# Substitutions in a helical minibinder against a GntR-type domain

The site on this target, an HTH GntR-type domain-containing protein from Actinomycetota, poses a mixed chemical problem. Its helices and loops interleave arginines and lysines with small hydrophobic patches and polar side chains, so a binder must accommodate charge, shape and hydrogen bonding together.

Target sequence: MVITVDKLSETPLYLQLRAQVIAGIAAGELRPGDPLPSVRSLAEDLGINLHTVNKAYATLRDEGYVIMLGRRGAYVADAPADPAAGMDEAALDEELGRLAVEFKASGGTRAAFVEAALRAASDLPEGA

Starting 80-residue binder: DRRAELRNLRRRLRYYEDEIEAVEEFIADEEEFLASPDDGASEEELEEARRDIREARRARRRYRREYRAVARAYRRLRRQ

This is the structural model for those sequences.
Amino acid sequence: MVITVDKLSETPLYLQLRAQVIAGIAAGELRPGDPLPSVRSLAEDLGINLHTVNKAYATLRDEGYVIMLGRRGAYVADAPADPAAGMDEAALDEELGRLAVEFKASGGTRAAFVEAALRAASDLPEGA
Amino acid sequence: DRRAELRNLRRRLRYYEDEIEAVEEFIADEEEFLASPDDGASEEELEEARRDIREARRARRRYRREYRAVARAYRRLRRQ
């Protein structure tokens, strides 16, 4: 898995890192027990501050995606430490509802929204 | 226009607030490590943590300085 950042984006760097780790997990590229690089190694590779990487890893830990090893990095969690910290169906429904409203207000159609959702789901691997 | 510029300045204020929070959390984590090192922590690891804290404190000073500059610009524009 290759991690990159866009320093020109309005999205905070730590959220960009978080999103890429989550995407790697969803794609099956990162499996339970797989290591992530140390905070320093990743910060040096990306040319960003240590505190940014540390915050990304801490956020992933708090959400149940990783176990932190302090300064030595992190590894992918076997199961969420707190199932409520991850995205359940109620949270999914809420986010989809928000996106649908915003999309429609911007001129999107119901059909286009449904098609976009199907495309997003088809990019995910099947099964557990 | 003036409203767009005010929105941009508020966005920059939030950016620096977020960076200050992140760097403060990092400093606290590193200070905790130094106060109660793991049994296997080497002297090199302790020195590295001290350097990391110094660099983080410098970044925090820079972020605070930038925040104040943006805040001044925001207040000035609001008065117009």
């Amino acid at each position: 898995m290759v991690i990159t950042v866009d320093k020109l984006s309005e999205t905070p760097l730590y959220l960009q890192l978080r999103a890429q780790v989550i995407a790697g997990i969803a794609a099956g590229e990162l499996r339970p027990g797989d290591p992530l690089p140390s905070v320093r190694s990743l910060a040096e590779d990306l040319g960003i501050n240590l505190h940014t990487v540390n915050k990304a890893y801490a956020t992933l830990r708090d959400e149940g995606y990783v176990i932190m090893l302090g300064r030595r990095g992190a590894y992918v969690a076997d199961a969420p430490a707190d199932p409520a910290a991850g995205m359940d169906e109620a949270a999914l429904d809420e986010e989809l509802g928000r996106l649908a409203v915003e999309f429609k207000a911007s001129g999107g159609t119901r059909a286009a929204f449904v098609e976009a959702a199907l495309r997003a789901a088809s990019d995910l691997p099947e099964g557990a | 226009d003036r409203r767009a510029e005010l929105r941009n300045l508020r966005r920059r204020l939030r950016y620096y607030e977020d960076e200050i929070e992140a760097v403060e959390e990092f400093i606290a984590d590193e200070e905790e490590f130094l106060a109660s090192p793991d049994d296997g922590a080497s002297e090199e690891e302790l020195e590295e943590a001290r350097r990391d804290i110094r660099e983080a404190r410098r970044a925090r000073r820079r972020y605070r300085r930038e925040y104040r500059a943006v805040a001044r610009a925001y207040r000035r524009l609001r008065r117009q």

All structures and binding outcomes here were predicted by computer, not measured. Each variant was made from the best design so far, called the template, and compared with it. Substitutions always refer to the binder.

1. Ala22→Ile altered a helix 1 residue that rested against target Lys55. The substitution likely favored complex formation and entered the template. Isoleucine kept Lys55 and also reached target Tyr14 and His51. The added hydrophobic packing presumably outweighed the polar contacts lost elsewhere, including hydrogen bonds to target His51 and Asn54.

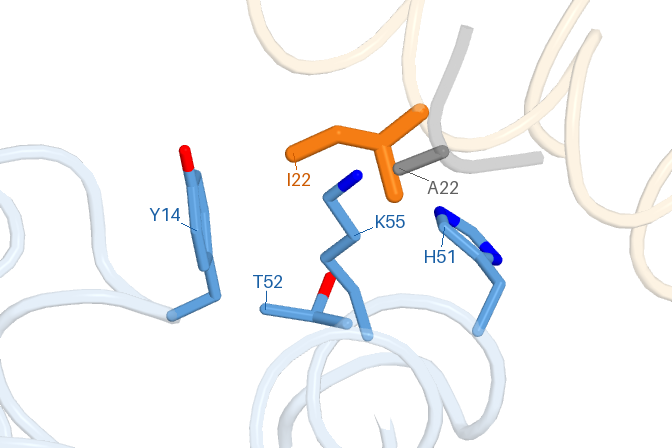
Ala22→Ile beside Tyr14, His51, Thr52 and Lys55, with the old side chain gray, the new one orange and target residues blue. Here and below, any dashes link polar atoms that lie close in one sampled model; the description keeps to bonds found in a majority of the models.

2. Glu30→Asn replaced a helix 1 carboxylate that formed salt bridges with target Arg71 and Arg72. It impaired predicted binding and was set aside. The complex could not be modelled reliably, but a shorter, neutral amide would plausibly pair less well with these arginines.

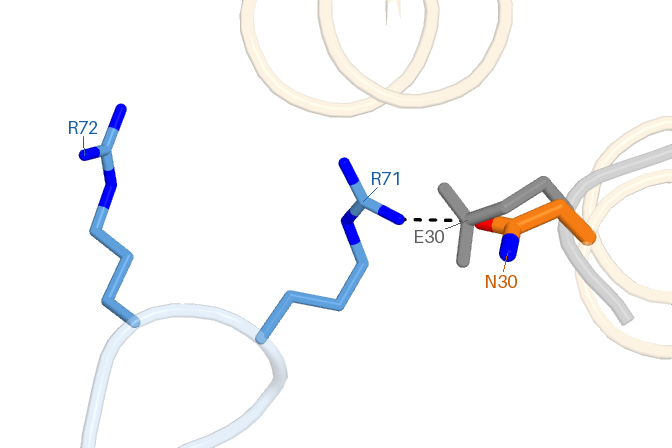
Glu30→Asn near target Arg71 and Arg72.

3. Ile22→Arg changed the side chain nestled against target Tyr14, His51 and Lys55. Its predicted effect was strongly affinity-reducing, and no dependable binding arrangement emerged. A long, positive side chain probably suited neither the compact space nor the neighboring lysine.

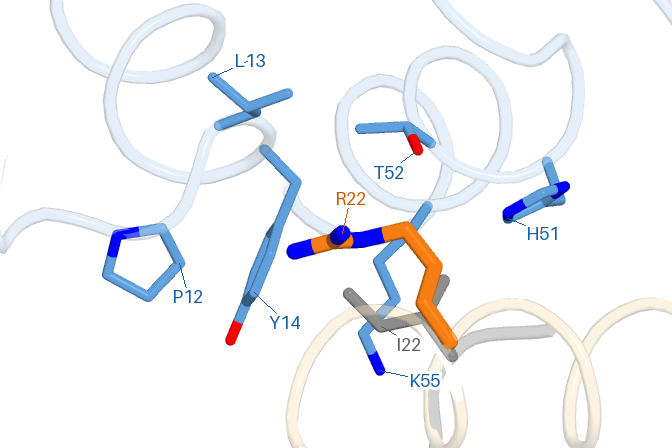
Ile22→Arg, overlaid on the earlier pose, near target Tyr14, His51 and Lys55.

4. Phe26→Tyr added a hydroxyl to the helix 1 ring lying against target Leu50, His51, Asn54 and Arg72. The binder's modelled hold on the target was weaker, and its placement became uncertain. The hydroxyl may have lacked either room or a hydrogen-bonding partner.

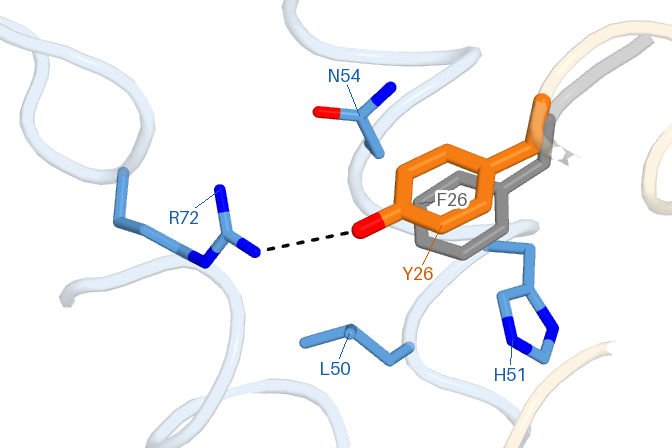
Phe26→Tyr among target Leu50, His51, Asn54 and Arg72.

5. Ile22→Leu put an isomer in place of the residue touching target Tyr14, His51 and Lys55. Introducing it sharply lowered predicted binding and left no trustworthy pose. Since size and hydrophobicity were preserved, the fit probably depended on isoleucine's branch lying close to the backbone.

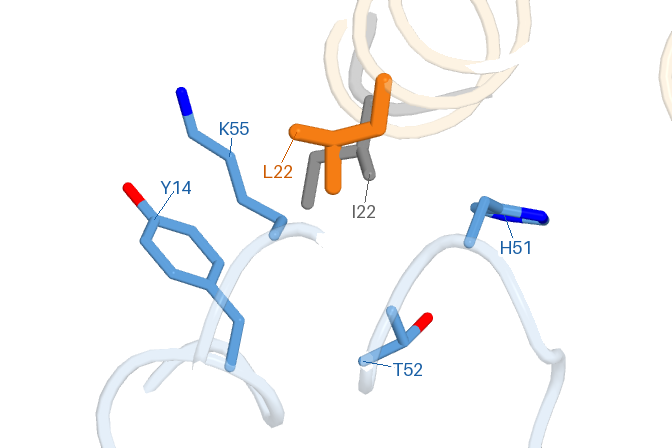
Ile22→Leu near target Tyr14, His51, Thr52 and Lys55.

6. Tyr15→His exchanged a helix 1 ring that leaned on target Leu13. The variant was expected to bind about as well as the template, which was retained. Histidine made no persistent target contact, and binder Arg11 and Arg14 lost contacts with target Leu8 and Glu10, respectively. A new hydrogen bond from binder Tyr63 to target His51 may have compensated.

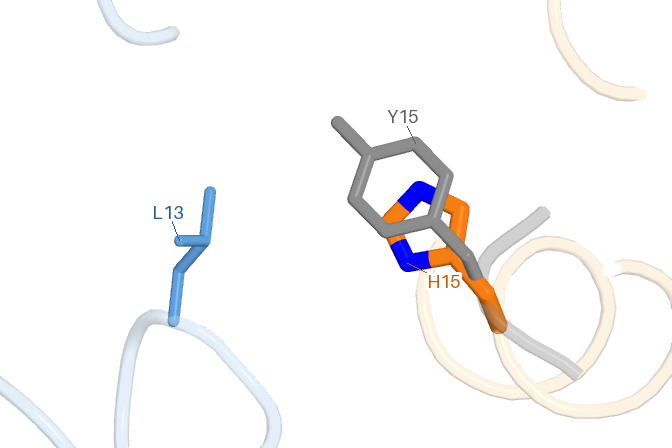
Tyr15→His beside target Leu13.

7. Phe26→Leu removed the aromatic ring from among target Leu50, His51, Asn54 and Arg72. It likely disfavored complex formation heavily, and the binder could not be placed with confidence. Together with the milder loss for tyrosine, this suggested a need for a broad, flat ring, preferably without a polar tip.

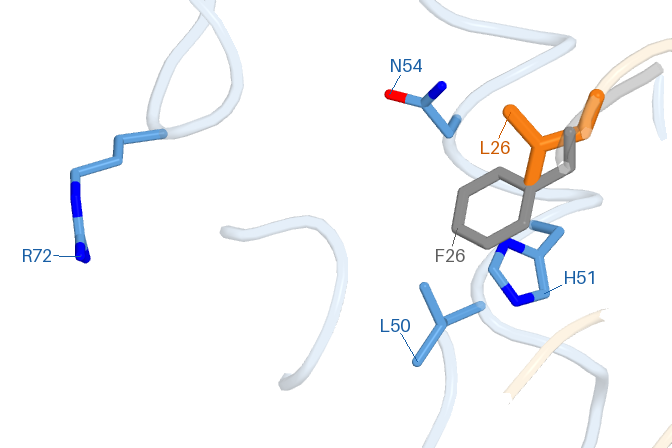
Phe26→Leu among target Leu50, His51, Asn54 and Arg72.

8. Asp18→Trp enlarged a helix 1 residue that only grazed target Pro12. It improved predicted binding and was carried forward. The indole spread across target Glu10, Thr11 and Pro12, probably burying loop surface that aspartate had left exposed. Binder Glu19 and Tyr63 also regained hydrogen bonds to target His51, and binder Arg11 traded packing against Glu10 for a salt bridge.

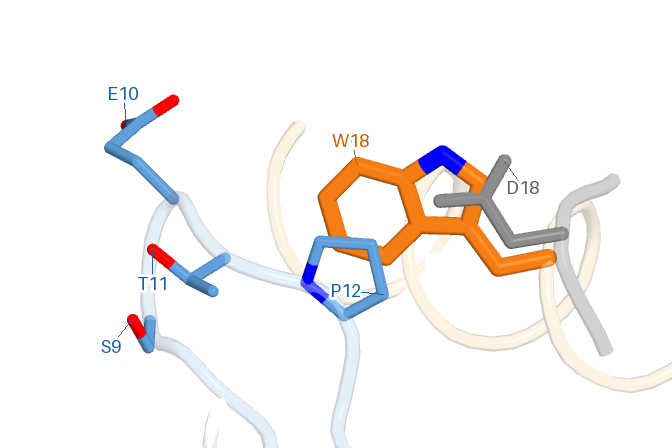
Asp18→Trp against target Ser9, Glu10, Thr11 and Pro12.

9. Asp52→Ser neutralized a helix 2 residue that formed salt bridges with target Arg40 and Arg72 and touched Leu50. The prediction marked it as strongly affinity-reducing. Serine still hydrogen-bonded to the arginines, and binder Glu48 picked up a salt bridge to Arg40. Neither apparently made up for a negative charge at this exact spot.

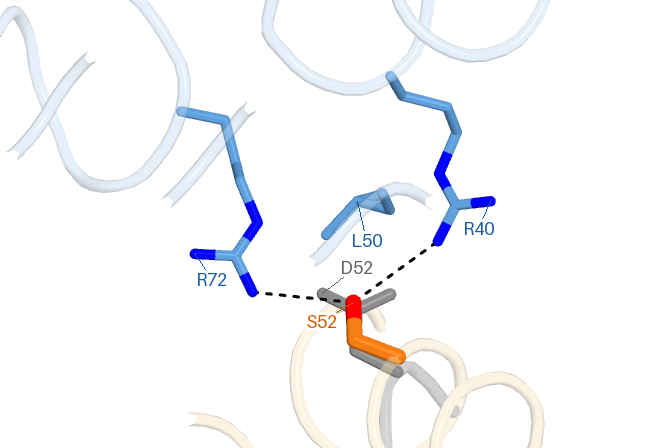
Asp52→Ser near target Arg40, Leu50 and Arg72.

10. Glu30→Asp shortened the acid paired with target Arg71 and Arg72. In this variant, the computed grip on the target was much weaker. Aspartate reached only Arg71, suggesting that glutamate's length mattered. The contacts did not explain why keeping the charge seemed costlier than losing it with asparagine.

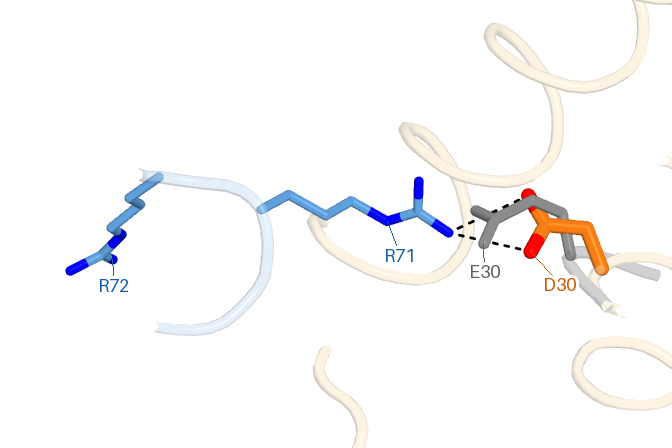
Glu30→Asp near target Arg71 and Arg72.

11. Glu19→Tyr replaced a helix 1 side chain hydrogen-bonded to target His51 and Thr52. Introducing tyrosine greatly reduced predicted binding, with no reliable model of the complex. A rigid ring probably could not reproduce the bonding geometry of a flexible carboxylate.

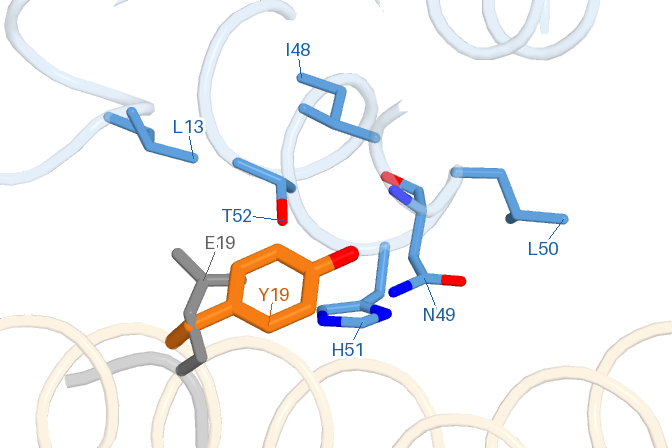
Glu19→Tyr, overlaid on the earlier pose, near target Asn49, His51 and Thr52.

12. Arg11→Thr changed the helix 1 residue that formed a salt bridge with target Glu10. Given this substitution, the variant was expected to fall short of the template. Threonine touched only target Leu8. A short, neutral side chain was perhaps a poorer neighbor for this exposed loop and its glutamate.

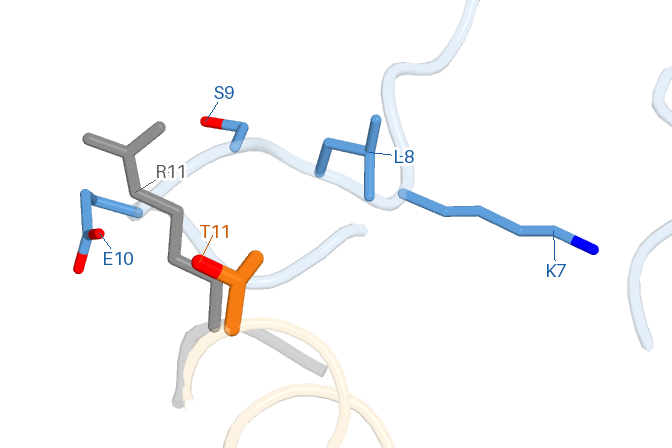
Arg11→Thr beside target Lys7, Leu8, Ser9 and Glu10.

13. Tyr15→Val replaced the ring that now contacted both Lys7 and Leu13 of the target. It likely worked strongly against complex formation. Valine found no lasting partner, and binder Arg11, Trp18 and Glu19 each lost interactions. Histidine had been tolerated on an earlier template without direct contact, so a ring here may have helped position its neighbors.

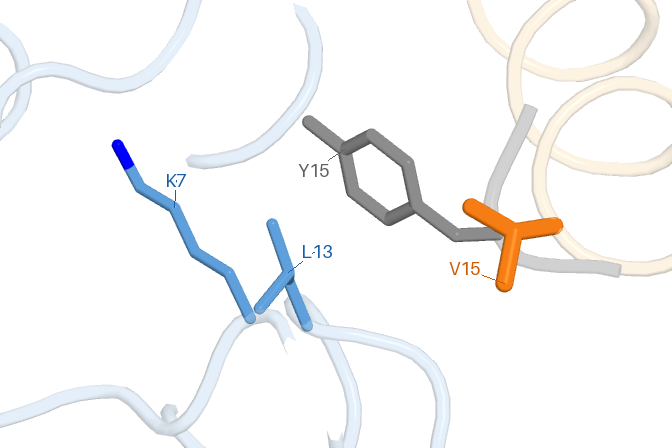
Tyr15→Val near target Lys7 and Leu13.

14. Glu45→Arg reversed the charge of a helix 2 residue lying against target Arg71. It severely impaired predicted binding and left the docking unresolved. Although the glutamate had formed no salt bridge, an arginine would plausibly be repelled by this positive patch.

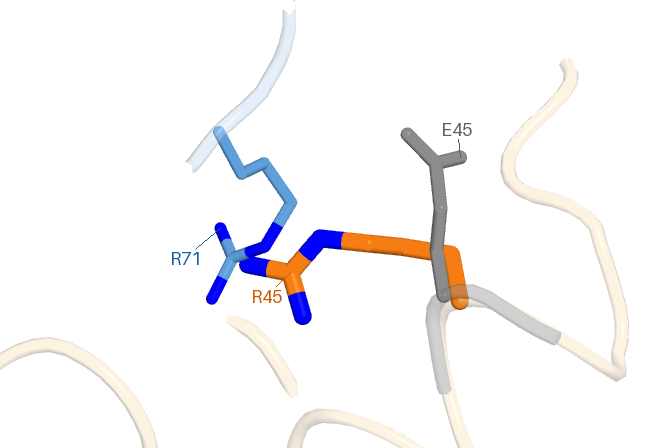
Glu45→Arg, overlaid on the earlier pose, beside target Arg71.

15. Tyr15→Arg put a flexible cation in place of the ring touching target Lys7 and Leu13. The computed effect was a large reduction in affinity. Arginine made no stable contact and the binder shifted, with Trp18 losing target Glu10 and Thr11, and Glu19 losing target His51. This again suggested a supporting role for a ring.

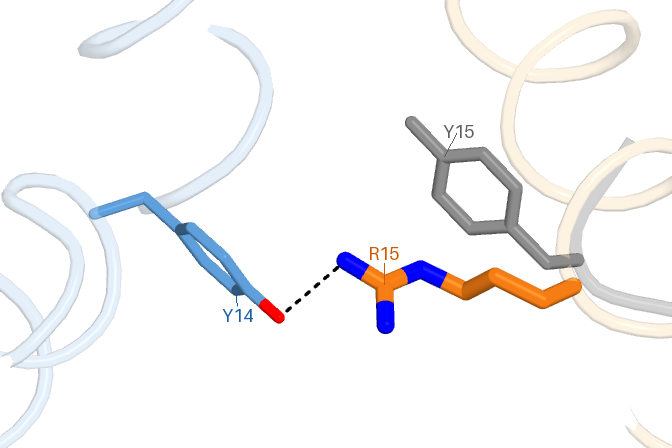
Tyr15→Arg near target Tyr14, with the old binder overlaid on the new pose.

16. Glu19→Ile swapped the hydrogen-bonding partner of target His51 and Thr52 for a hydrocarbon. The binder's predicted hold was far weaker, and its position could not be established. As with tyrosine, losing the carboxylate probably left these polar target groups poorly satisfied.

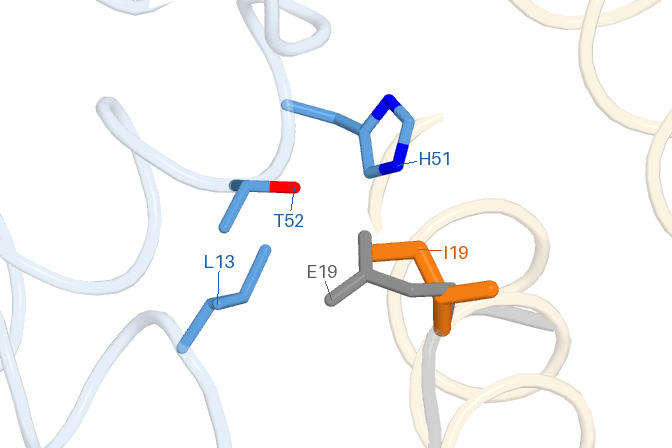
Glu19→Ile, overlaid on the earlier pose, near target Leu13, His51 and Thr52.

17. Tyr63→Asp replaced a helix 2 ring that hydrogen-bonded to target Asn49 and His51 and also pressed against the latter. Introducing aspartate raised predicted binding, and this variant became the template. Asp63 kept a bond to Asn49, while binder Glu19 switched from His51 to Asn49. The smaller side chain may have allowed a better polar network, although contacts alone did not settle the reason.

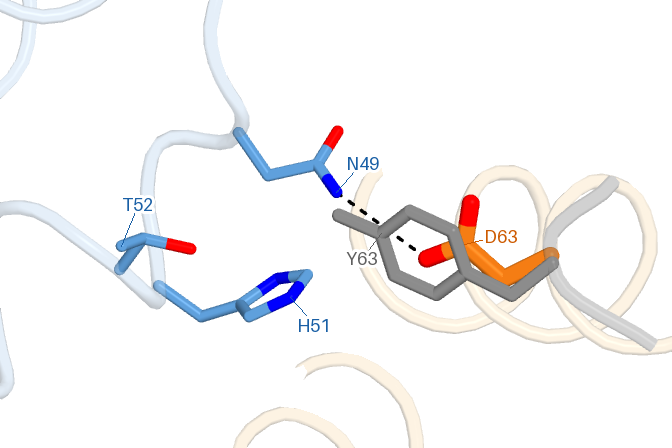
Tyr63→Asp near target Asn49, His51 and Thr52.

18. Arg11→Lys exchanged a residue that touched target Leu8 and paired with Glu10. The variant was expected to roughly equal the template, which stayed unchanged. Lysine kept the Leu8 contact but not the salt bridge. That bridge therefore seemed dispensable, and threonine's earlier deficit may have reflected lost length or general positive charge.

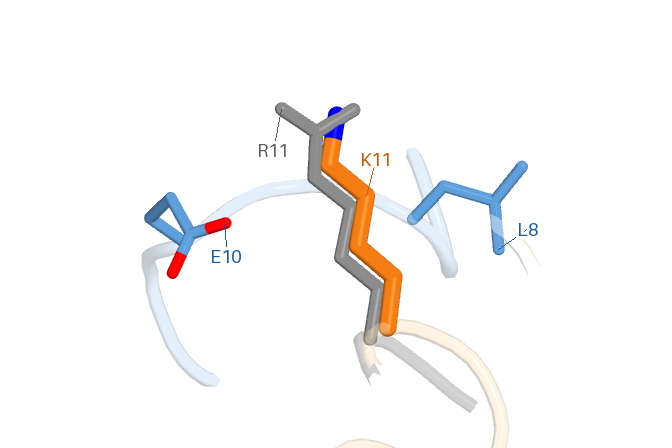
Arg11→Lys beside target Leu8 and Glu10.

19. Val23→Ala trimmed a helix 1 side chain resting on target His51. The substitution likely favored complex formation and was kept. Alanine still touched His51, while binder Phe26 lost contact with target Leu50. The contacts offered no clear explanation, though a methyl group may have let the helix sit more comfortably over the histidine.

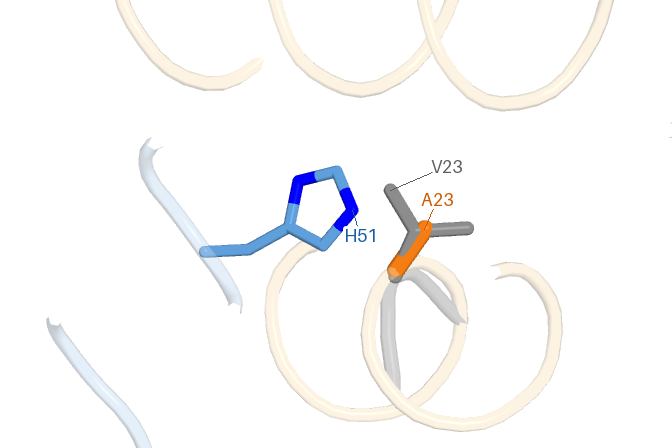
Val23→Ala beside target His51.

The best design combined Ala22→Ile, Asp18→Trp, Tyr63→Asp and Val23→Ala. It was predicted to bind far better than the starting design, with a confidently modelled interface.

Final binder: DRRAELRNLRRRLRYYEWEIEIAEEFIADEEEFLASPDDGASEEELEEARRDIREARRARRRDRREYRAVARAYRRLRRQ

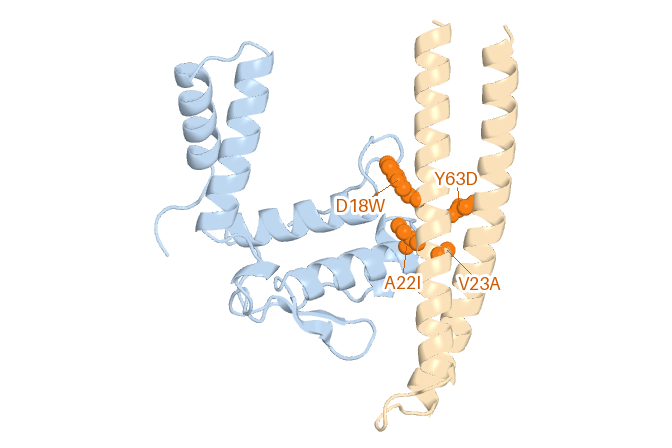
The final complex, with the target pale blue, the binder pale orange and side chains that differ from the start as orange spheres.

The predictions favored closely fitted packing along binder helix 1: Trp18 over the target's Glu10–Pro12 loop, Ile22 against Tyr14, His51 and Lys55, a small Ala23 over His51, and Phe26 against His51, Asn54 and Arg72. Position 15 did best with a ring, and position 11 with a long, positive side chain.

Around that core, they favored acids of the right reach: binder Glu30 for target Arg71 and Arg72, Asp52 for Arg40 and Arg72, Glu19 for Asn49 and Thr52, and Asp63 for Asn49. They argued against neutralizing Glu30 or Asp52, shortening Glu30, making position 19 hydrophobic, or placing arginine at 15, 22 or 45. Even conservative exchanges at Ile22 and Phe26 lowered predicted binding, so shape appeared to matter as much as chemical class.